# A minibinder for an archaeal thioredoxin

Our target is a thioredoxin, or thiol reductase, from a Thermoplasmata archaeon. We approach it with a minibinder of 94 residues.

Here is the target: MPKPVPGTVVIVNDENFDQEVIRSEIPVVVDFYADWCAPCRATEALMRELSEHWVGRVKFAKVIVDESSAVTQSYGIHSIPAYLFLDQGKEKGREIGPVEPGEFRTILKKYFEFA

And here is the starting binder: MKITIKVKKVPLPEGGDLYAILERVEEEDGSVHNYFVLTLKMDGKEAPYTNVPVFNTDDFDAEIEGDTVVVRFFGKEEFEERFSLEDIIKKYLR

Backbone model:
Amino acid sequence: MPKPVPGTVVIVNDENFDQEVIRSEIPVVVDFYADWCAPCRATEALMRELSEHWVGRVKFAKVIVDESSAVTQSYGIHSIPAYLFLDQGKEKGREIGPVEPGEFRTILKKYFEFA
Amino acid sequence: MKITIKVKKVPLPEGGDLYAILERVEEEDGSVHNYFVLTLKMDGKEAPYTNVPVFNTDDFDAEIEGDTVVVRFFGKEEFEERFSLEDIIKKYLR
């Protein structure tokens, strides 16, 4: 059984989304996900790697859509996987559909300002 | 198990056909979800561009607007997705 990595990718839902995502002091990538979704599973390892690489600079959160209908609906998520890019509680952009592993760093720079 | 709900052929201006497909899929856990598939067929060869679940839809329409494939989904929810024709062709060509 895979061992969870504490604090690397935060599981969020309708109850903690405000605290973990909206009120985050650093930029957040929100990954809308479901276990039954094969294209979502294909990027899970990449999300974990990115969360470790960007620790302290970008927070990675995962929303399980089957358990978080209010958040999913409020952001108009109609398809998964989907990725929201938020800074200071404000949506800077989104990417709908699977993203190639090599392109994710470019996407982060597109939506987040890094010095 | 997989059941086709709708197929629409969208001819490309430069040749070849884009097939937009809405499918109902029974997952291994018994749950049922609709998937949207976009596949390019050109020169007797066929390659998928996307195959992802879409929520609360049971119909769609697809057309090309300039360099973009615009897909409008209908059902309990109505929404639009846009796909770059250039990206579709690039992925097909590898």

The site takes in the target's Trp36, Cys37 and Pro39, a loop from Ile77 to Pro81, and a stretch from Ile96 to Glu103. At the outset, the binder's Glu27, His33, Pro53 and Phe55 gather around target Trp36, while its Phe55, Glu77 and Phe79 meet target His78.

All the structures and binding outcomes we discuss are computed, and none is measured. Each trial makes substitutions in the best binder so far, which we call the reference.

## The target's Trp36 and the loop around His78

Trial 1 is D29E/Y35D/F55M/F79Y, and relative to the reference it probably binds far worse. The model cannot place it reliably, so we have only the old contacts to consider. Binder Phe55 lies against target Trp36, His78 and Ile80, and flexible methionine may fill that space poorly. Aspartate at binder position 35 also brings charge near the tryptophan. We cannot single out a cause.

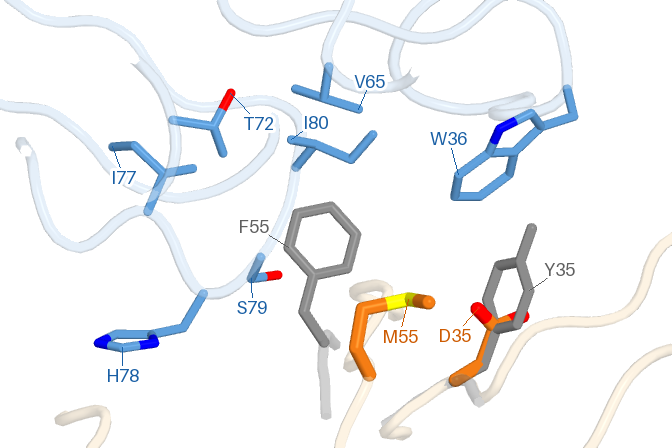
F55M and Y35D, overlaid on the earlier pose near target Trp36, His78 and Ile80, with old side chains gray, new ones orange and target residues blue. Each close-up shows one of several predicted models, with close polar atoms joined by dashes; only those that persist from model to model count as bonds in the text.

In trial 2, the predicted affinity of E27D/F55L/E77M/F79N trails that of the reference by a wide margin, again without a dependable pose. The binder gives up the rings of Phe55 and Phe79, along with the side chain of Glu77, which hydrogen-bonds to target His78. Together these changes may leave the histidine poorly supported.

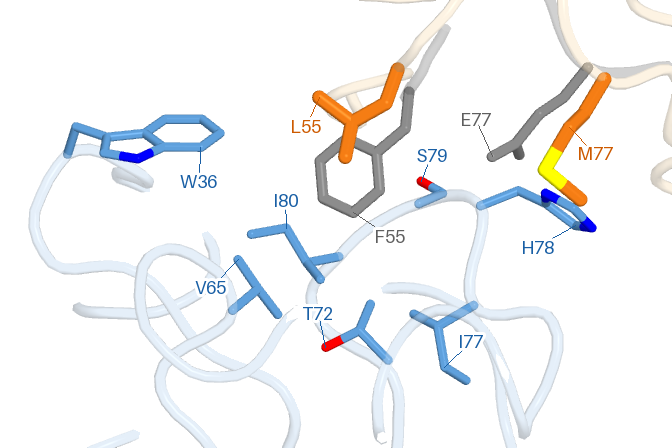
F55L and E77M, overlaid on the earlier pose near target Trp36, His78 and Ile80.

Trial 3 is P53S alone, and it would seem to leave affinity higher. Binder Pro53 touches target Trp36, Cys37 and Ile80, with a hydrogen bond to Ser79. Serine keeps the tryptophan contact and forms a backbone-to-backbone hydrogen bond with Ile80. Proline has no backbone NH to donate, so supplying one plausibly lets this strand pair with the target loop.

The neighbors shift too. Binder Tyr35 now hydrogen-bonds to the backbone of target Trp36 and joins binder Asn51 against target Pro39. Meanwhile, the binder's Glu27 and Phe55 lose touch with target Trp36, and its Val52 leaves target Pro98. We carry P53S forward.

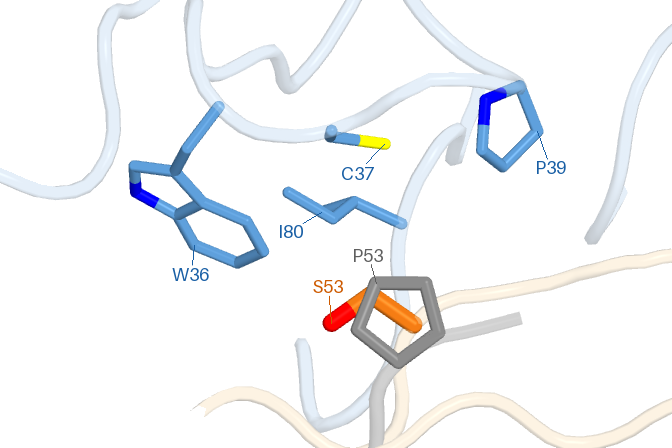
P53S beside target Trp36, Cys37, Pro39 and Ile80.

In trial 4, the E77R/F79Y change decreases predicted affinity. Binder Tyr79 stays against target His78 and adds a hydrogen bond to its backbone, but binder Arg77 only grazes the histidine that glutamate holds by a hydrogen bond. A long, positive side chain may be a poor neighbor here, although the tyrosine could also be responsible.

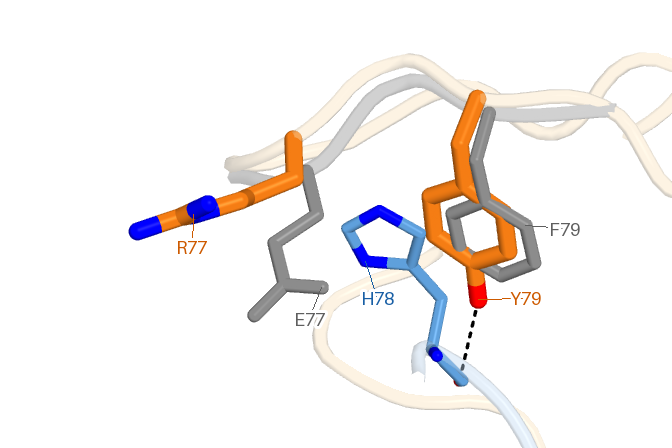
E77R and F79Y around target His78.

Introducing F79N in trial 5 leaves predicted affinity about unchanged. Asparagine still rests against target His78, so a ring seems dispensable at binder position 79. Binder Glu27 regains target Trp36, while the hydrogen bonds from binder Tyr35 to target Trp36 and from binder Glu81 to target Ser79 disappear. The reference keeps its phenylalanine.

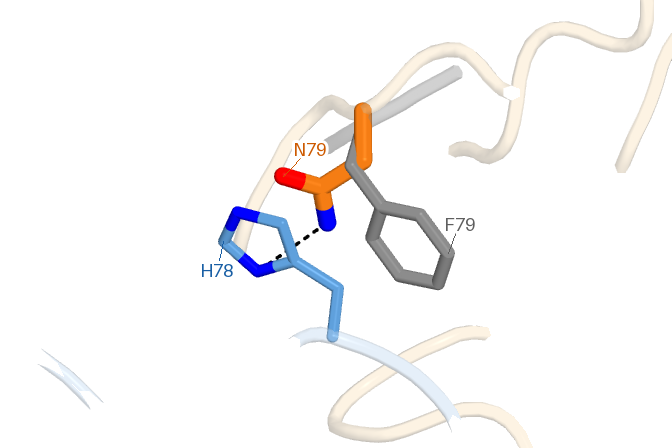
F79N next to target His78.

## The surface from target Pro39 to Ile96

Trial 6 places N51E/E77P in the reference and favorably shifts predicted binding. Binder Glu51 touches target Pro39, as asparagine does. Binder Pro77 trades a hydrogen bond with target His78 for packing against it, so that bond is evidently not essential. Proline may also stiffen its loop, though this trial cannot separate the substitutions. Both join the reference.

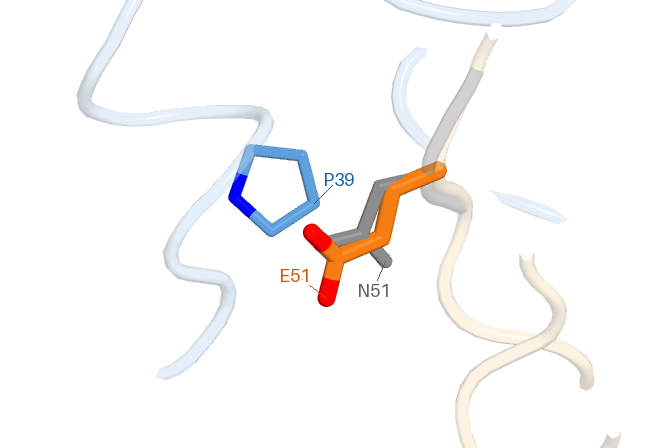
N51E next to target Pro39.

Trial 7, T50D/E51S/F79Y/E81Y, probably binds far worse than the reference, and its placement is uncertain. In the reference, binder Thr50 skims target Ile96, Gly97 and Pro98, where an aspartate would find little to satisfy its charge. Binder Glu81 hydrogen-bonds to target Ser79 and leans on Ile96, a fit that bulky tyrosine might spoil. Either explanation is tentative.

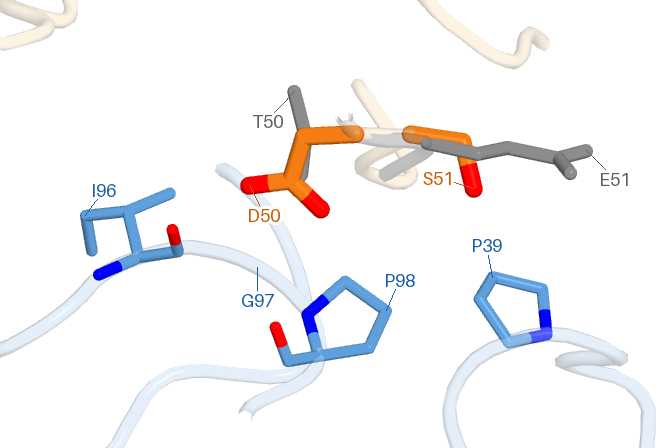
T50D and E51S, overlaid on the earlier pose near target Pro39, Ile96, Gly97 and Pro98.

For trial 8, the computed affinity of T50N/E51A/F55P/F73I falls far below that of the reference, and no trustworthy complex emerges. Binder Phe55 covers target Ile77, His78 and Ile80 and pairs its backbone with His78. Proline removes both the aromatic ring and the backbone NH, making it a natural suspect. Binder Phe73 has no lasting target contact, but replacing it could affect the fold.

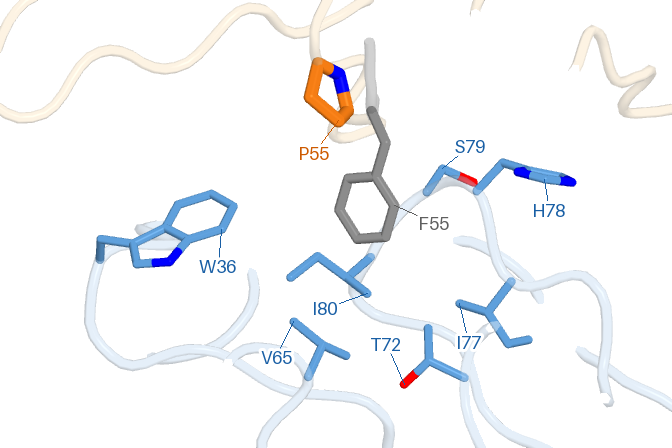
F55P, overlaid on the earlier pose near target Trp36, Ile77, His78 and Ile80.

Trial 9, S53D/E81Q, would seem to leave affinity much lower, with no reliable binding geometry. Binder Ser53 sits close between target Trp36 and Ile80. Aspartate still offers a backbone NH, but burying a carboxylate among those nonpolar neighbors is likely to be costly. Glutamine could also alter the hydrogen bond from binder position 81 to target Ser79.

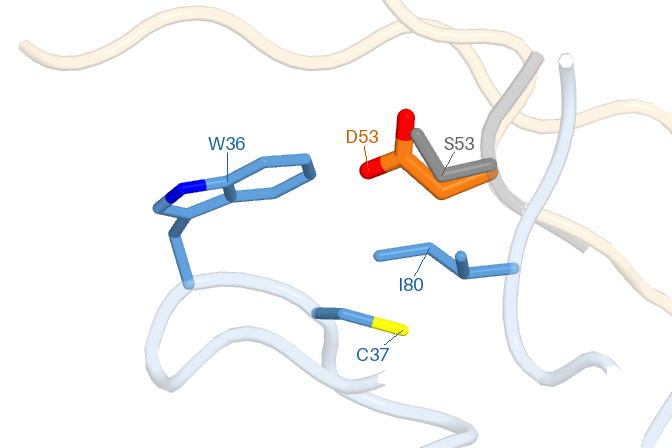
S53D beside target Trp36, Cys37 and Ile80.

In trial 10, V52Y/V54N/F55P/A62V sharply decreases predicted affinity, and the model finds no convincing arrangement. Binder Val52 nestles against target Ser79, Ile80 and Ile96, where tyrosine may be too large. Asparagine at binder position 54 is less suited to a strand than valine, and proline again displaces binder Phe55. The whole pairing segment may be disturbed.

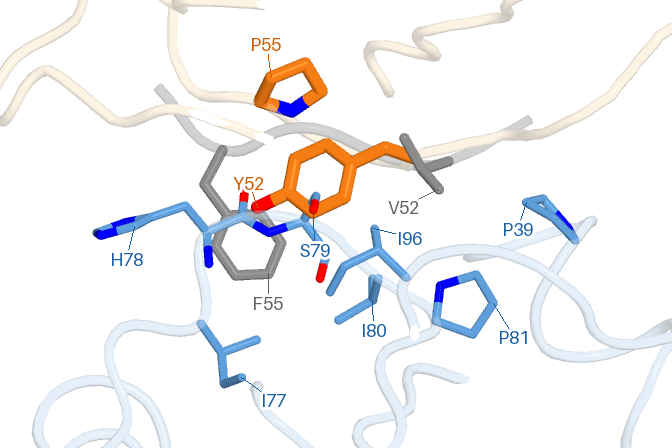
V52Y and F55P, overlaid on the earlier pose near target His78, Ser79, Ile80 and Ile96.

Introducing Y35I/P77V/F79K/R94K in trial 11 greatly decreases predicted affinity and leaves the pose unresolved. Isoleucine lacks the hydroxyl with which binder Tyr35 can reach the backbone of target Trp36. The binder also changes Pro77 and Phe79, both against target His78, and Arg94, which forms a salt bridge with target Glu103. The damage could come from any of these regions.

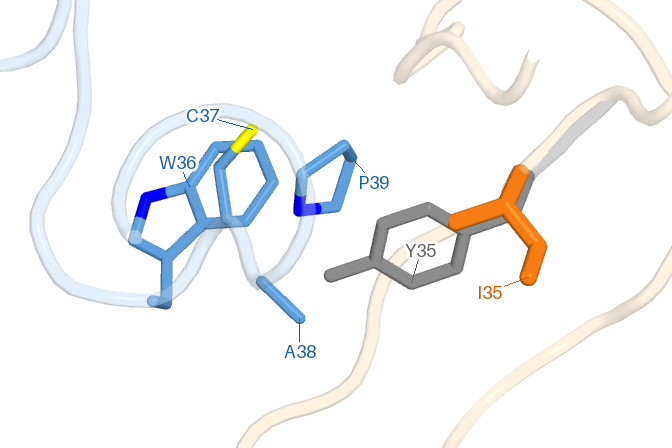
Y35I, overlaid on the earlier pose near target Trp36, Cys37, Ala38 and Pro39.

## The binder's scaffold and contact strand

Trial 12 places I5L/L93K in the reference and leaves predicted binding about where it is. Neither binder position makes a persistent target contact before or after, which fits the lack of effect. We do not keep them.

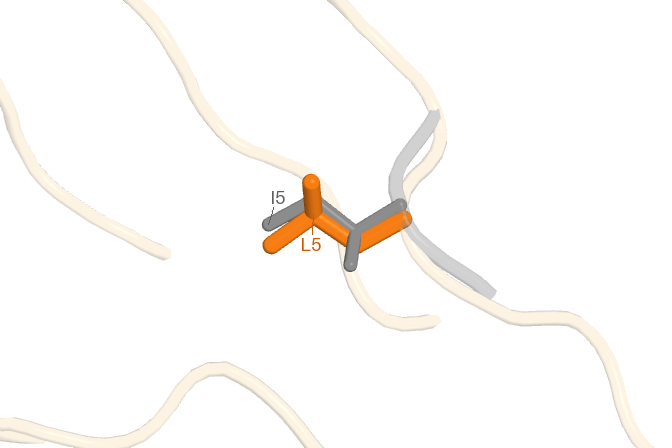
I5L, with no target residue near enough to be drawn.

Trial 13, V52I, probably binds about the same as the reference. Isoleucine retains the contact with target Ile96 but lets go of Ser79 and Ile80. Both side chains are nonpolar and branch near the backbone, which may explain why either serves. Valine stays.

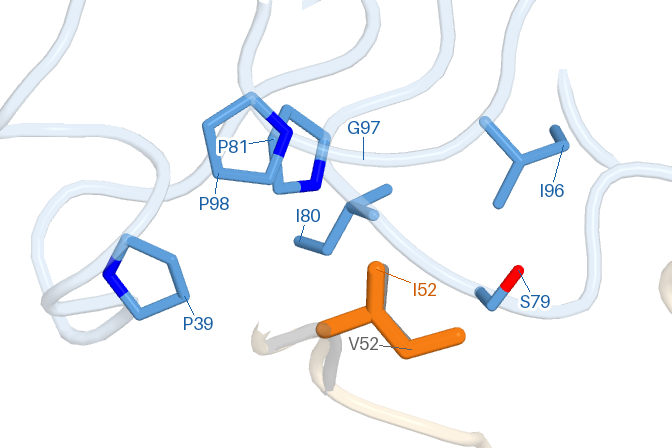
V52I among target Ser79, Ile80, Ile96 and Pro98.

In trial 14, the predicted affinity of E14Q/F36L/V37S/S53A exceeds that of the reference. Of these binder positions, only 53 steadily touches the target. Alanine keeps both the packing against target Trp36 and the backbone bond with Ile80, so the serine hydroxyl appears unnecessary. Binder Tyr35 and Phe55 now also pack against target Trp36. A methyl group may suit this nonpolar spot, or the other substitutions may adjust the binder's sheet. All four are carried forward.

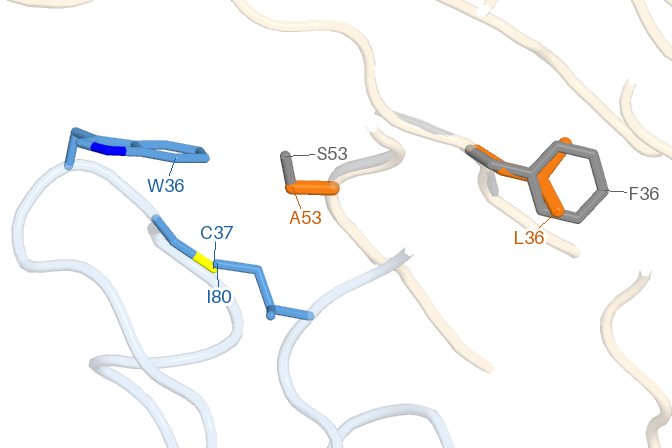
S53A and F36L, with target Trp36, Cys37 and Ile80.

## The contacts around target Ser79, Trp36 and Pro39

Trial 15, E81F/R94P, would seem to leave affinity lower. Binder Phe81 lies against target Ser79 and Ile96 but cannot make the glutamate's hydrogen bond, and binder Pro94 forfeits the salt bridge to target Glu103. Binder Phe55 also trades target Trp36 for Ser79. The new packing apparently does not repay these losses.

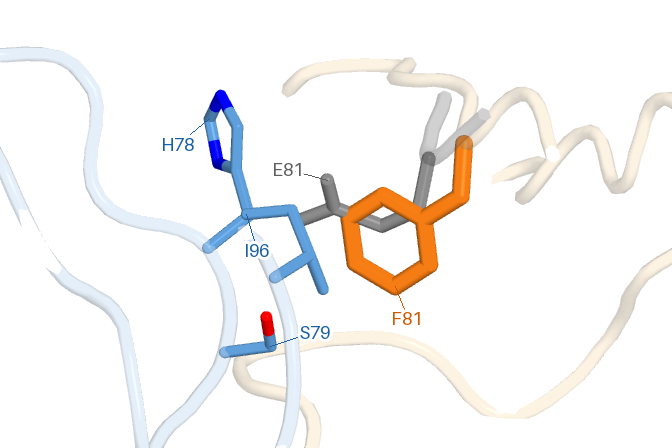
E81F near target His78, Ser79 and Ile96.

In trial 16, H33Y/Y35I/F55S/F79H greatly decreases predicted affinity, and here we have a pose to inspect. Binder Ser55 merely brushes target His78, losing the backbone bond and the phenylalanine's broad packing. Binder Ile35 keeps target Pro39 but loses Trp36, and binder Val52 slips off target Ile80. Binder Tyr33 still meets target Trp36, and binder His79 adds a hydrogen bond to target Ser79, but these seem too little to compensate.

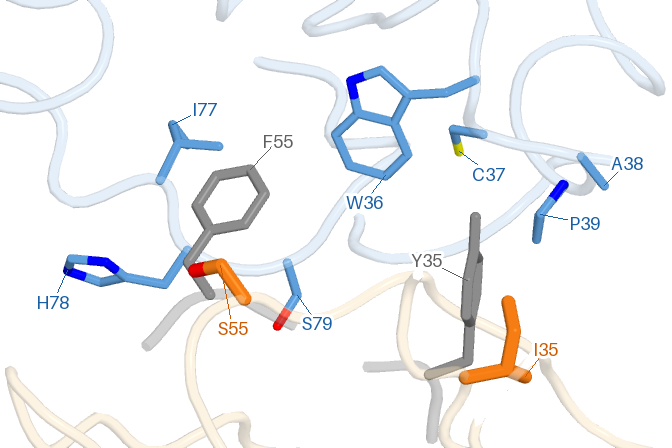
F55S and Y35I near target Trp36, Pro39, Ile77 and His78.

Introducing E27K/Y35H/F55R/F79Y in trial 17 also cuts predicted affinity steeply. Binder Arg55 preserves the backbone bond and packing with target His78, yet loses Trp36, Ile77 and Ile80. Binder His35 only grazes target Pro39, while binder Tyr79 stays against target His78. Binder Lys27 leaves target Trp36 and sits near the like charge of target Arg41. Backbone pairing seems insufficient when packing is lost and repulsion added.

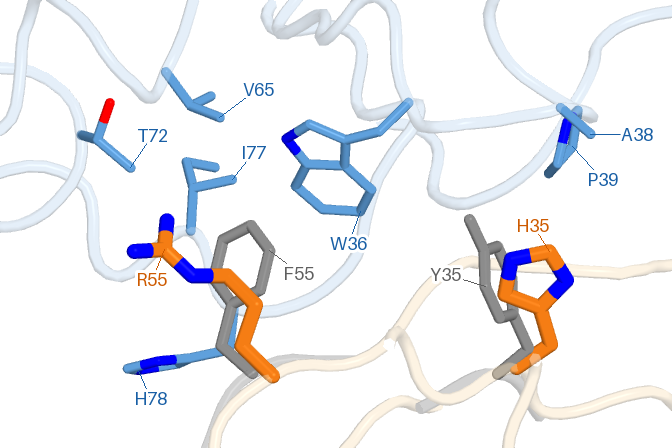
F55R and Y35H near target Trp36, Pro39, Ile77 and His78.

Trial 18 places E27D in the reference and leaves predicted binding essentially where it is. The shorter aspartate hardly reaches target Trp36, suggesting that the glutamate's packing contributes little. The negative charge is preserved, and we stay with glutamate.

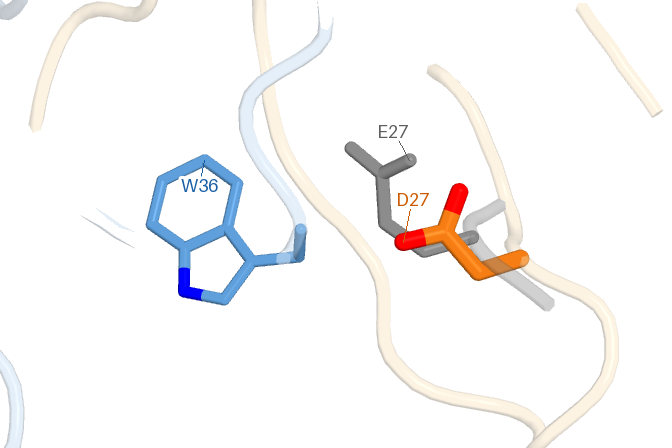
E27D next to target Trp36.

Trial 19, E51N, probably binds about as well as the reference. Asparagine exchanges packing against target Pro39 for faint contacts with Pro39, Pro81 and Pro98. Since this restores the original residue at no clear cost, it hints that E77P supplies the gain in trial 6, although the background now differs. Glutamate remains.

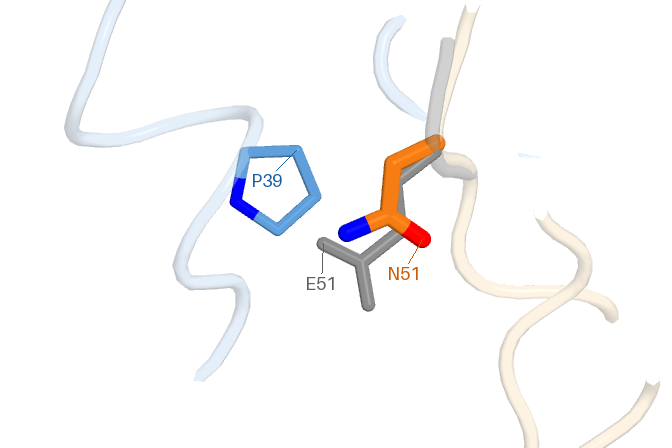
E51N next to target Pro39.

## The whole interface

The best design overall comes from trial 14 and differs from the start by E14Q/F36L/V37S/N51E/P53A/E77P. It is predicted to bind far better than the starting binder, and the model is confident of its interface.

Its sequence is: MKITIKVKKVPLPQGGDLYAILERVEEEDGSVHNYLSLTLKMDGKEAPYTEVAVFNTDDFDAEIEGDTVVVRFFGKPEFEERFSLEDIIKKYLR

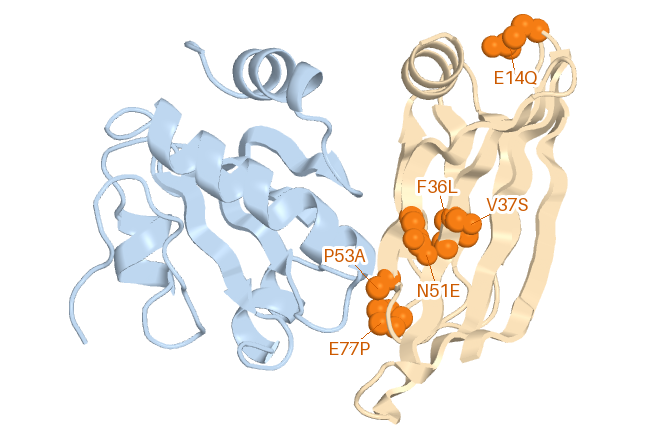
The final complex, with the target pale blue, the binder pale orange and side chains that differ from the start shown as orange spheres.

So what does this target want? The predictions favor a binder that pairs its backbone with the target's His78 and Ile80 and packs closely around its Trp36. Binder position 53 does best with a small, uncharged residue that offers a backbone NH, such as alanine or serine. Beside it, binder position 52 accepts valine or isoleucine against target Ile96.

The predictions also favor keeping binder Phe55, which spans target Trp36, Ile77, His78 and Ile80, and binder Tyr35, which covers target Trp36 and Pro39 and adds a hydrogen bond. Every variant replacing either fares far worse in the model, though always alongside other substitutions.

At the rim, the favored binder has His33 against target Trp36, Pro77 against target His78, and Glu81 bonded to target Ser79. Its Lys91 and Arg94 form salt bridges with target Glu100 and Glu103. There is some freedom: binder position 27 takes either acid, 51 takes glutamate or asparagine, and 79 takes phenylalanine or asparagine.

What the predictions argue against most directly is proline at binder position 53. On the less certain evidence of combined substitutions, they also discourage charge there, loss of the aromatic side chains at binder positions 35 and 55, removal of the polar contacts at 81 and 94, and a positive charge facing the target's Arg41.